# Nanobody substitutions at the interface with a ribbon-helix-helix protein

The target was a ribbon-helix-helix domain-containing protein from Rhodobacterales.

Target sequence: MSRPVKRSLTLKGHRTSVSLEDDFWKAFRDIAAEKNLPINVLAAKIDAERDLDTGLASAIRLYVLHHFRNAS

Starting nanobody, numbered sequentially along the chain: EVQLVESGGRLVRTGGSLRLSCAASGLTPGLALYSWFRQAPGKEREVVADIANIGDPIWHADFVKGRFTISRDNAKNTVYLQMNSLKPEDTAVYYCARHDAGAKDERFHWGQGTQVTVSS

All structures and binding effects described here were predicted by computation, and none was measured.

## CDR1, CDR2 and the target's C-terminal helix

The first design carried S35D, at a CDR1 serine that only grazed target R69. The modelled interaction became weaker, and no reliable pose emerged. An acid near an arginine might have formed a salt bridge, but the cost of partly burying a charge may have outweighed any attraction.

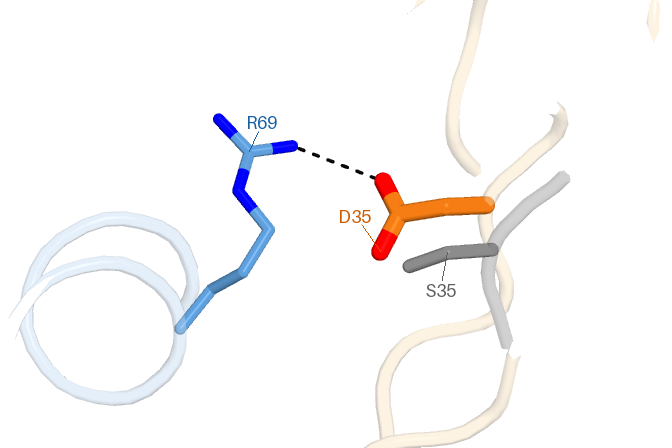
Binder substitution S35D beside target R69, with the old side chain gray, the new one orange and the target residue blue. Dashes in these pictures mark polar contacts in a single prediction; some don't hold up in repeat predictions, and the text doesn't count them.

L33Y and A101G were introduced together into the starting nanobody, where L33 lay against target L65 and R69, and A101 against target F68. The pair weakened the modelled interaction and left the binding mode uncertain. Crowding by tyrosine or loss of the alanine methyl group could have been responsible, but their effects were not separated.

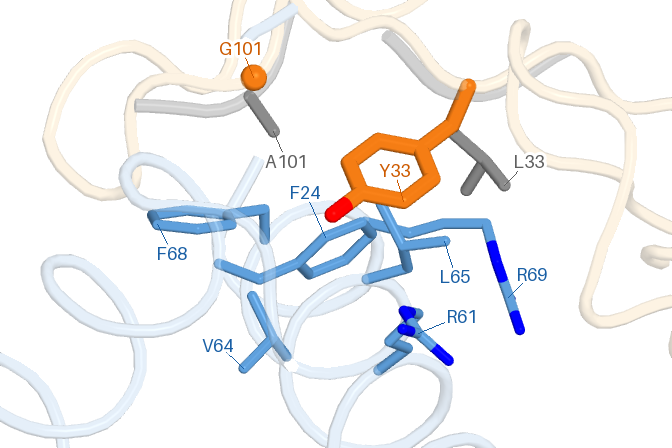
L33Y and A101G, superimposed on the earlier pose, near target L65, F68 and R69.

D56R reversed the charge of a CDR2 aspartate that hydrogen-bonded to target S58 and formed a salt bridge with target R61. Predicted binding was essentially unchanged, so the starting nanobody remained the current lead. The arginine paired with target E21 but sat near the like charge of R61, while binder I54 and P57 gained packing on target E21 and F24, respectively. Gains and losses probably cancelled.

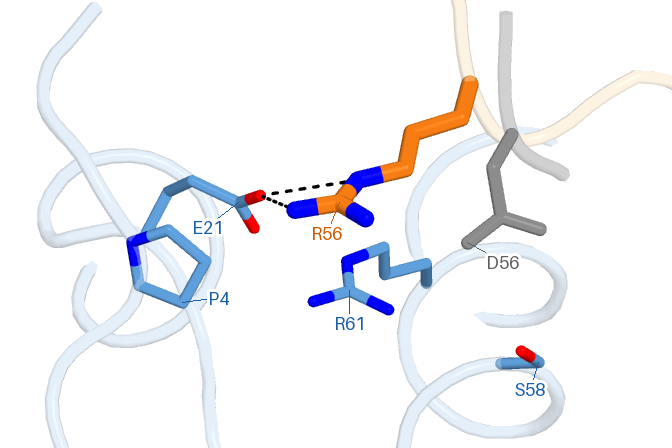
D56R with target E21, S58 and R61.

Binder P57, which nestled against target R61, L62 and L65, was next changed in P57M. The modelled interaction was weaker, and the nanobody could not be placed with confidence. Methionine would ordinarily suit a leucine-rich surface, so the contacts offered no clear explanation.

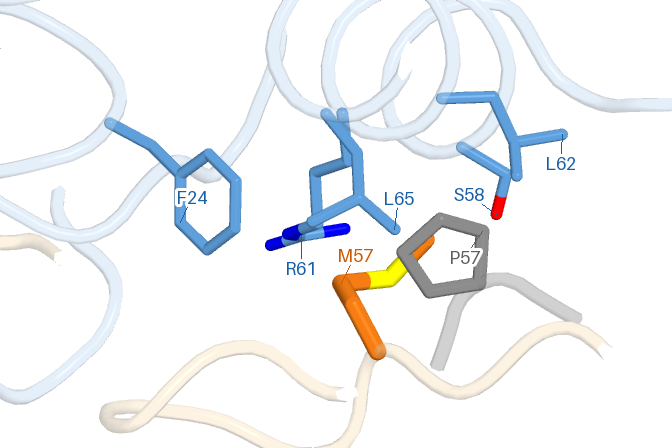
P57M with target F24, R61, L62 and L65.

W59N put a small amide in place of the CDR2 tryptophan that rested on target L62 and H66. The result was a weaker modelled interaction without a well-defined pose. Asparagine was probably too small and polar to replace the broad packing face of the indole ring.

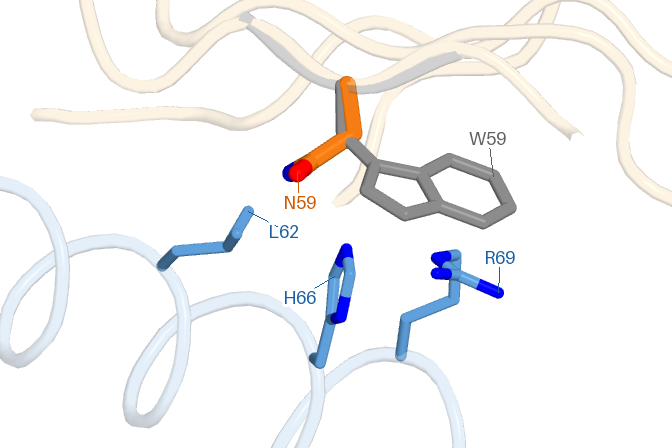
W59N, superimposed on the earlier pose, with target L62, H66 and R69.

## CDR3 and the surface around target F68 and R69

A101I and G102L enlarged two adjacent CDR3 residues, of which the alanine packed against target F68 and the glycine scarcely reached it. The modelled interaction became much stronger, and this design became the current lead. I101 contacted target L65 and F68, while L102 reached target D23 and A27. The backbone of binder L31 gained a hydrogen bond to D23, and binder F37 and I54 met target R69 and E21, respectively. Binder D56 lost its bonds to target S58 and R61, and W59 left target L62. The added nonpolar packing probably outweighed these losses, although neither substitution was made alone.

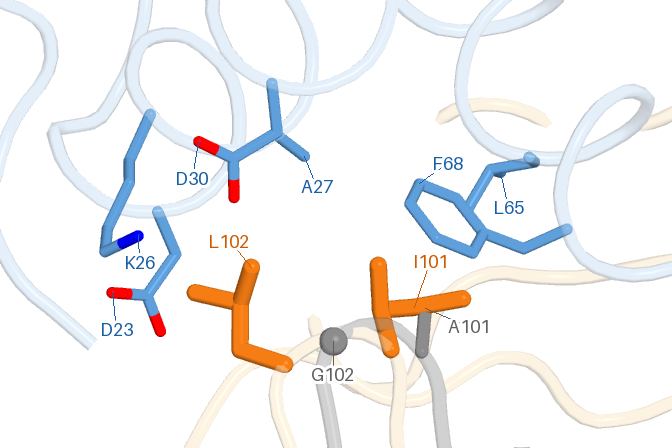
A101I and G102L with target D23, A27, L65 and F68.

On this new background, I101Y replaced the isoleucine touching target L65 and F68. Predicted binding fell sharply, and no dependable pose was found. The space beside the helix may have been too confined for an aromatic ring.

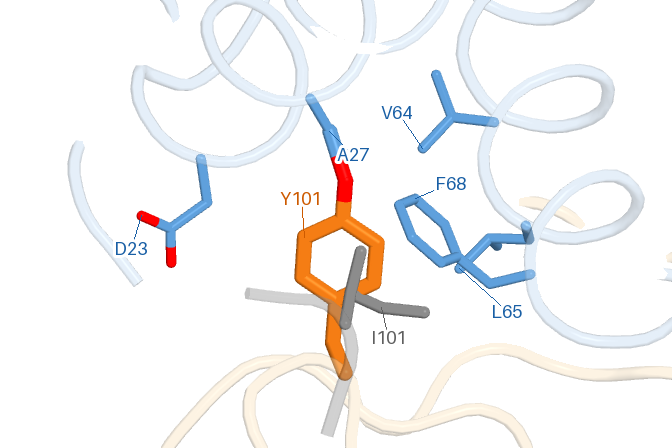
I101Y with target V64, L65 and F68.

S35Y placed a large ring at the binder serine on the fringe of target R69. The modelled interaction weakened. The tyrosine did pack against R69, but binder L33 and F37 lost their contacts with it, and W59 shifted from target H66 to R69. New packing of L33 on target F68 and L102 on target K26 did not compensate. Together with S35D, this suggested that the position suited a small, neutral side chain.

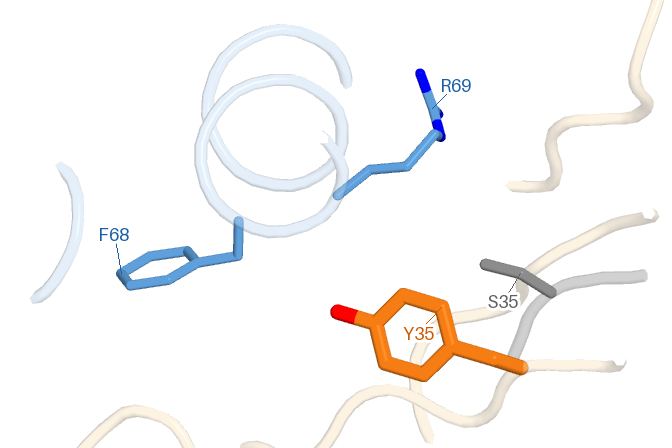
S35Y with target F68 and R69.

L102Q exchanged the leucine lying on target D23 and A27 for a polar residue of similar size. Compared with the current lead, the modelled interaction was weaker. Glutamine packed against D23 and hydrogen-bonded to it, but the A27 contact and the bond from the binder L31 backbone to D23 disappeared. One hydrogen bond had apparently been traded for another at the expense of nonpolar packing.

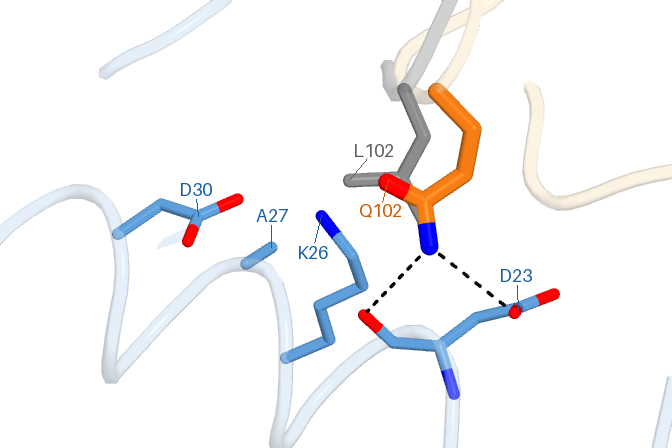
L102Q with target D23, K26 and A27.

## CDR2 and CDR3 along the target helix

D50Q neutralized and lengthened a CDR2 aspartate that hydrogen-bonded to target H66 and lay against target R69 in a salt bridge. A much weaker modelled interaction followed, with no trustworthy pose. The short acidic side chain was probably needed to balance R69, which was otherwise flanked by nonpolar binder residues.

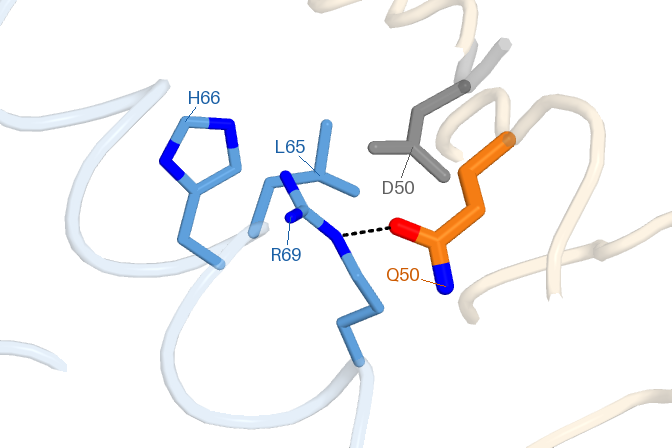
D50Q with target L65, H66 and R69.

P57Q altered the binder proline, which in the current lead touched target F24, R61, L62 and L65. The modelled interaction held about level, and the substitution was not retained. Glutamine kept the R61, L62 and L65 contacts and exchanged F24 for target S58, while binder W59 regained L62. Proline was thus dispensable here, though why methionine had fared worse, on a different background, was unclear.

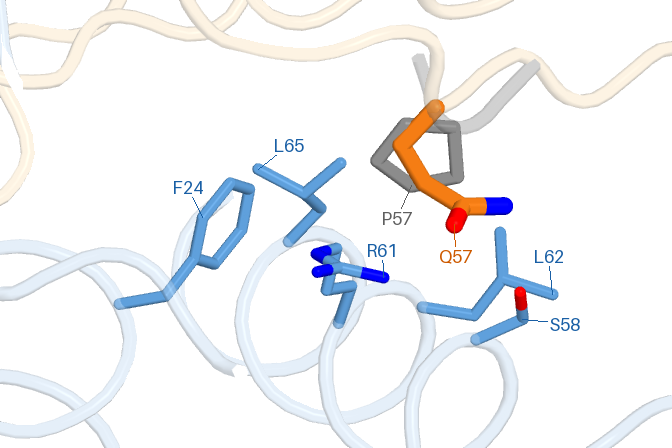
P57Q with target F24, S58, R61, L62 and L65.

In H99K, lysine replaced a CDR3 histidine that packed against target F68 and hydrogen-bonded to its backbone. This greatly strengthened the modelled interaction, making the design the current lead. Lysine preserved both contacts and added a hydrogen bond to the backbone of target A71. Binder D56 recovered its salt bridge with target R61, L102 reached target K26, and binder F108 moved from target S72 to R69. The flexible, positively charged side chain probably suited the exposed carbonyl groups at the end of the helix.

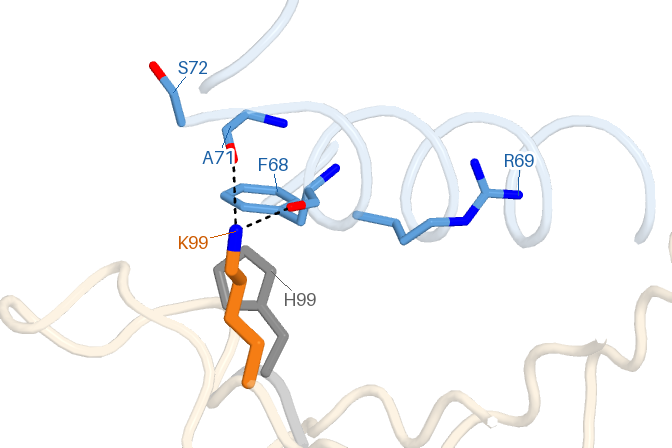
H99K with target F68, R69, A71 and S72.

F108H changed the CDR3 phenylalanine that now leaned on target R69. The modelled interaction lost strength. Histidine made only marginal contact with the arginine, suggesting that the larger, less polar ring covered it better.

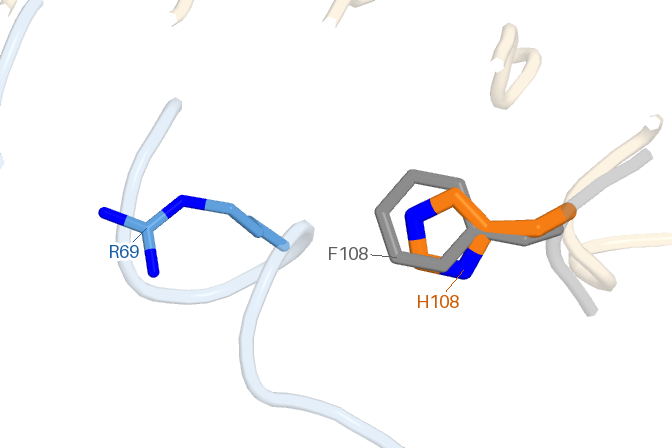
F108H with target R69.

I101F introduced a phenyl ring where the binder isoleucine contacted target F68. The modelled interaction was far weaker. Although phenylalanine touched target F24, V64, L65 and F68, binder L102 lost target D23 and binder F37 lost target R69. As with tyrosine, the ring was probably too bulky, gaining local contacts while disturbing the fit elsewhere.

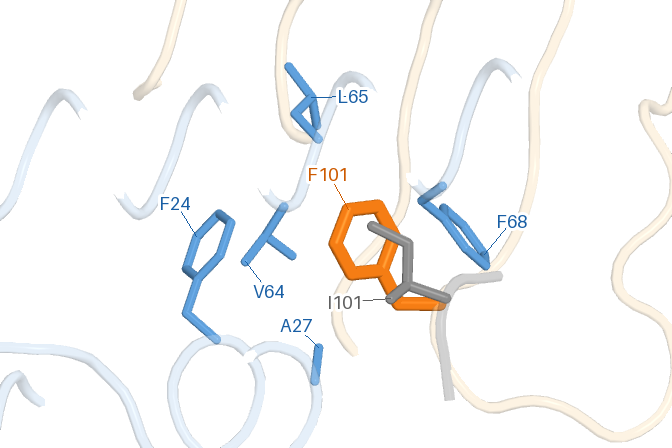
I101F with target F24, V64, L65 and F68.

## The surface near target L62 and H66

I58T put a smaller, polar residue at a CDR2 position that only brushed target L62. The modelled interaction grew stronger, and the design took over as the current lead. Threonine remained just as peripheral. Binder A52 gained packing on target F24, whereas L31 lost target M1, F37 lost target R69, and D50 lost its hydrogen bond to target H66. These contacts did not readily explain the gain, which may have been indirect.

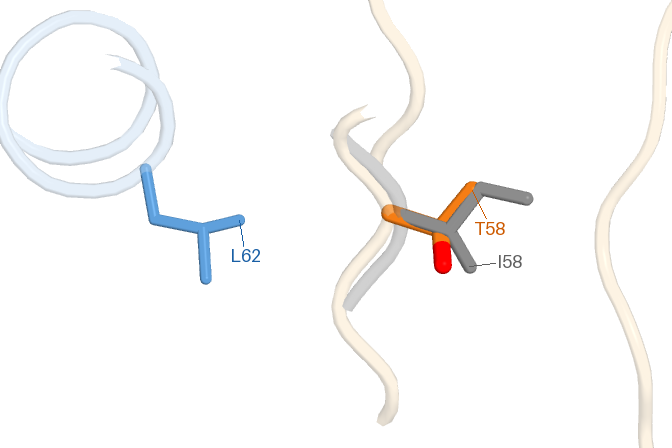
I58T with target L62.

With T58 in place, W59E replaced the binder tryptophan resting on target H66 with an acid. Predicted binding weakened. Glutamate formed a salt bridge with target R69, and binder K99 picked up a hydrogen bond to the target A71 backbone, but the H66 packing was gone. As with W59N, a polar group seemed a poor substitute for the aromatic surface.

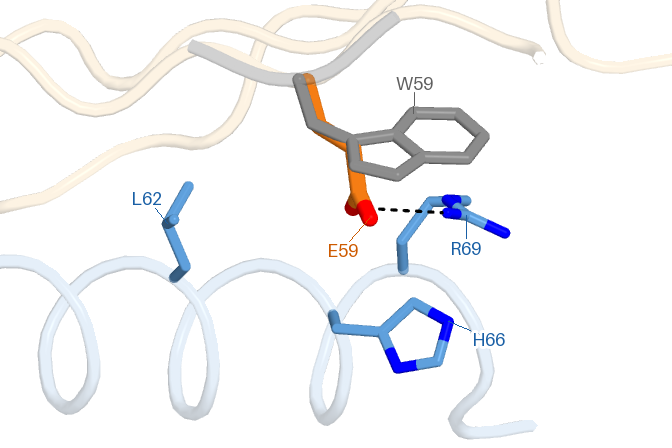
W59E with target L62, H66 and R69.

S35G and W59R together changed the binder serine at the edge of target R69 and the tryptophan on target H66. The modelled interaction became much weaker, and the complex had no reliable arrangement. Arginine may have repelled R69 while forfeiting the ring packing, and glycine may have loosened the binder, but neither effect was isolated.

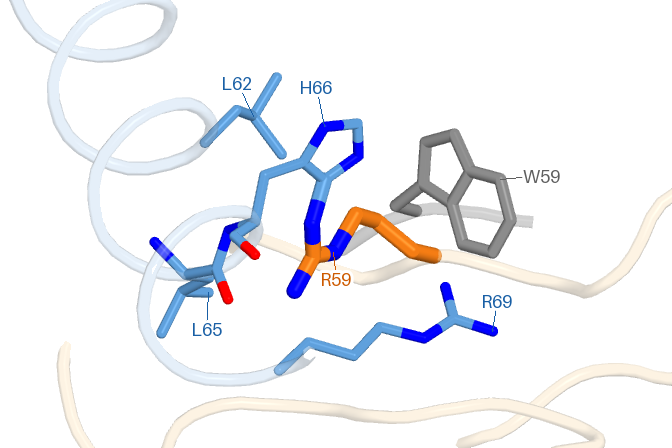
W59R with target L62, L65, H66 and R69.

## The interface as a whole

The best design combined I58T, H99K, A101I and G102L. Its modelled interaction was much stronger than that of the starting nanobody, and its interface was predicted with confidence.

Final sequence: EVQLVESGGRLVRTGGSLRLSCAASGLTPGLALYSWFRQAPGKEREVVADIANIGDPTWHADFVKGRFTISRDNAKNTVYLQMNSLKPEDTAVYYCARKDILAKDERFHWGQGTQVTVSS

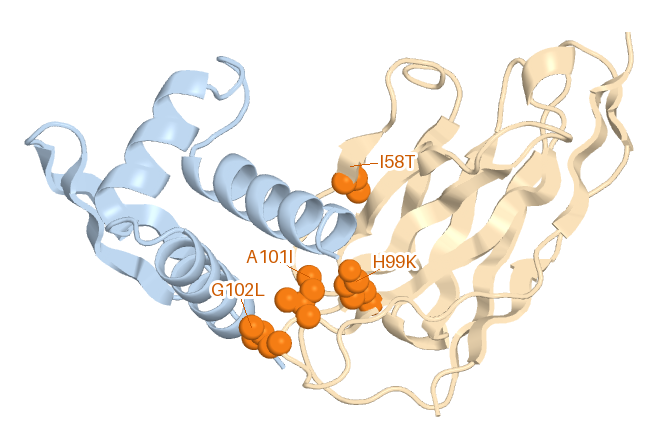
The whole final complex, with the target pale blue, the binder pale orange and the side chains that differ from the start as orange spheres.

The predictions favored a binder that covered the target helix from R61 to R69 and extended onto the neighboring D23–A27 surface. Target R69 was best served by an aspartate at binder position 50, surrounded by nonpolar L33, V47 and F108, and target H66 by a tryptophan at position 59. In CDR3, the preferred residues were lysine at 99 for the backbone at the helix end, a branched aliphatic side chain at 101 for target F68, and leucine at 102 for target D23, K26 and A27. Binder L31, A52, I54 and P57 covered target F24. Threonine was preferred to isoleucine at 58, while position 56 tolerated charge reversal and position 57 accepted glutamine.

The predictions disfavored aromatic rings at binder position 101, an acidic or bulky residue at 35, methionine at 57, loss of the acid at 50, and more polar replacements at 59, 102 and 108. An added hydrogen bond or salt bridge generally did not improve predicted binding when it cost existing nonpolar packing.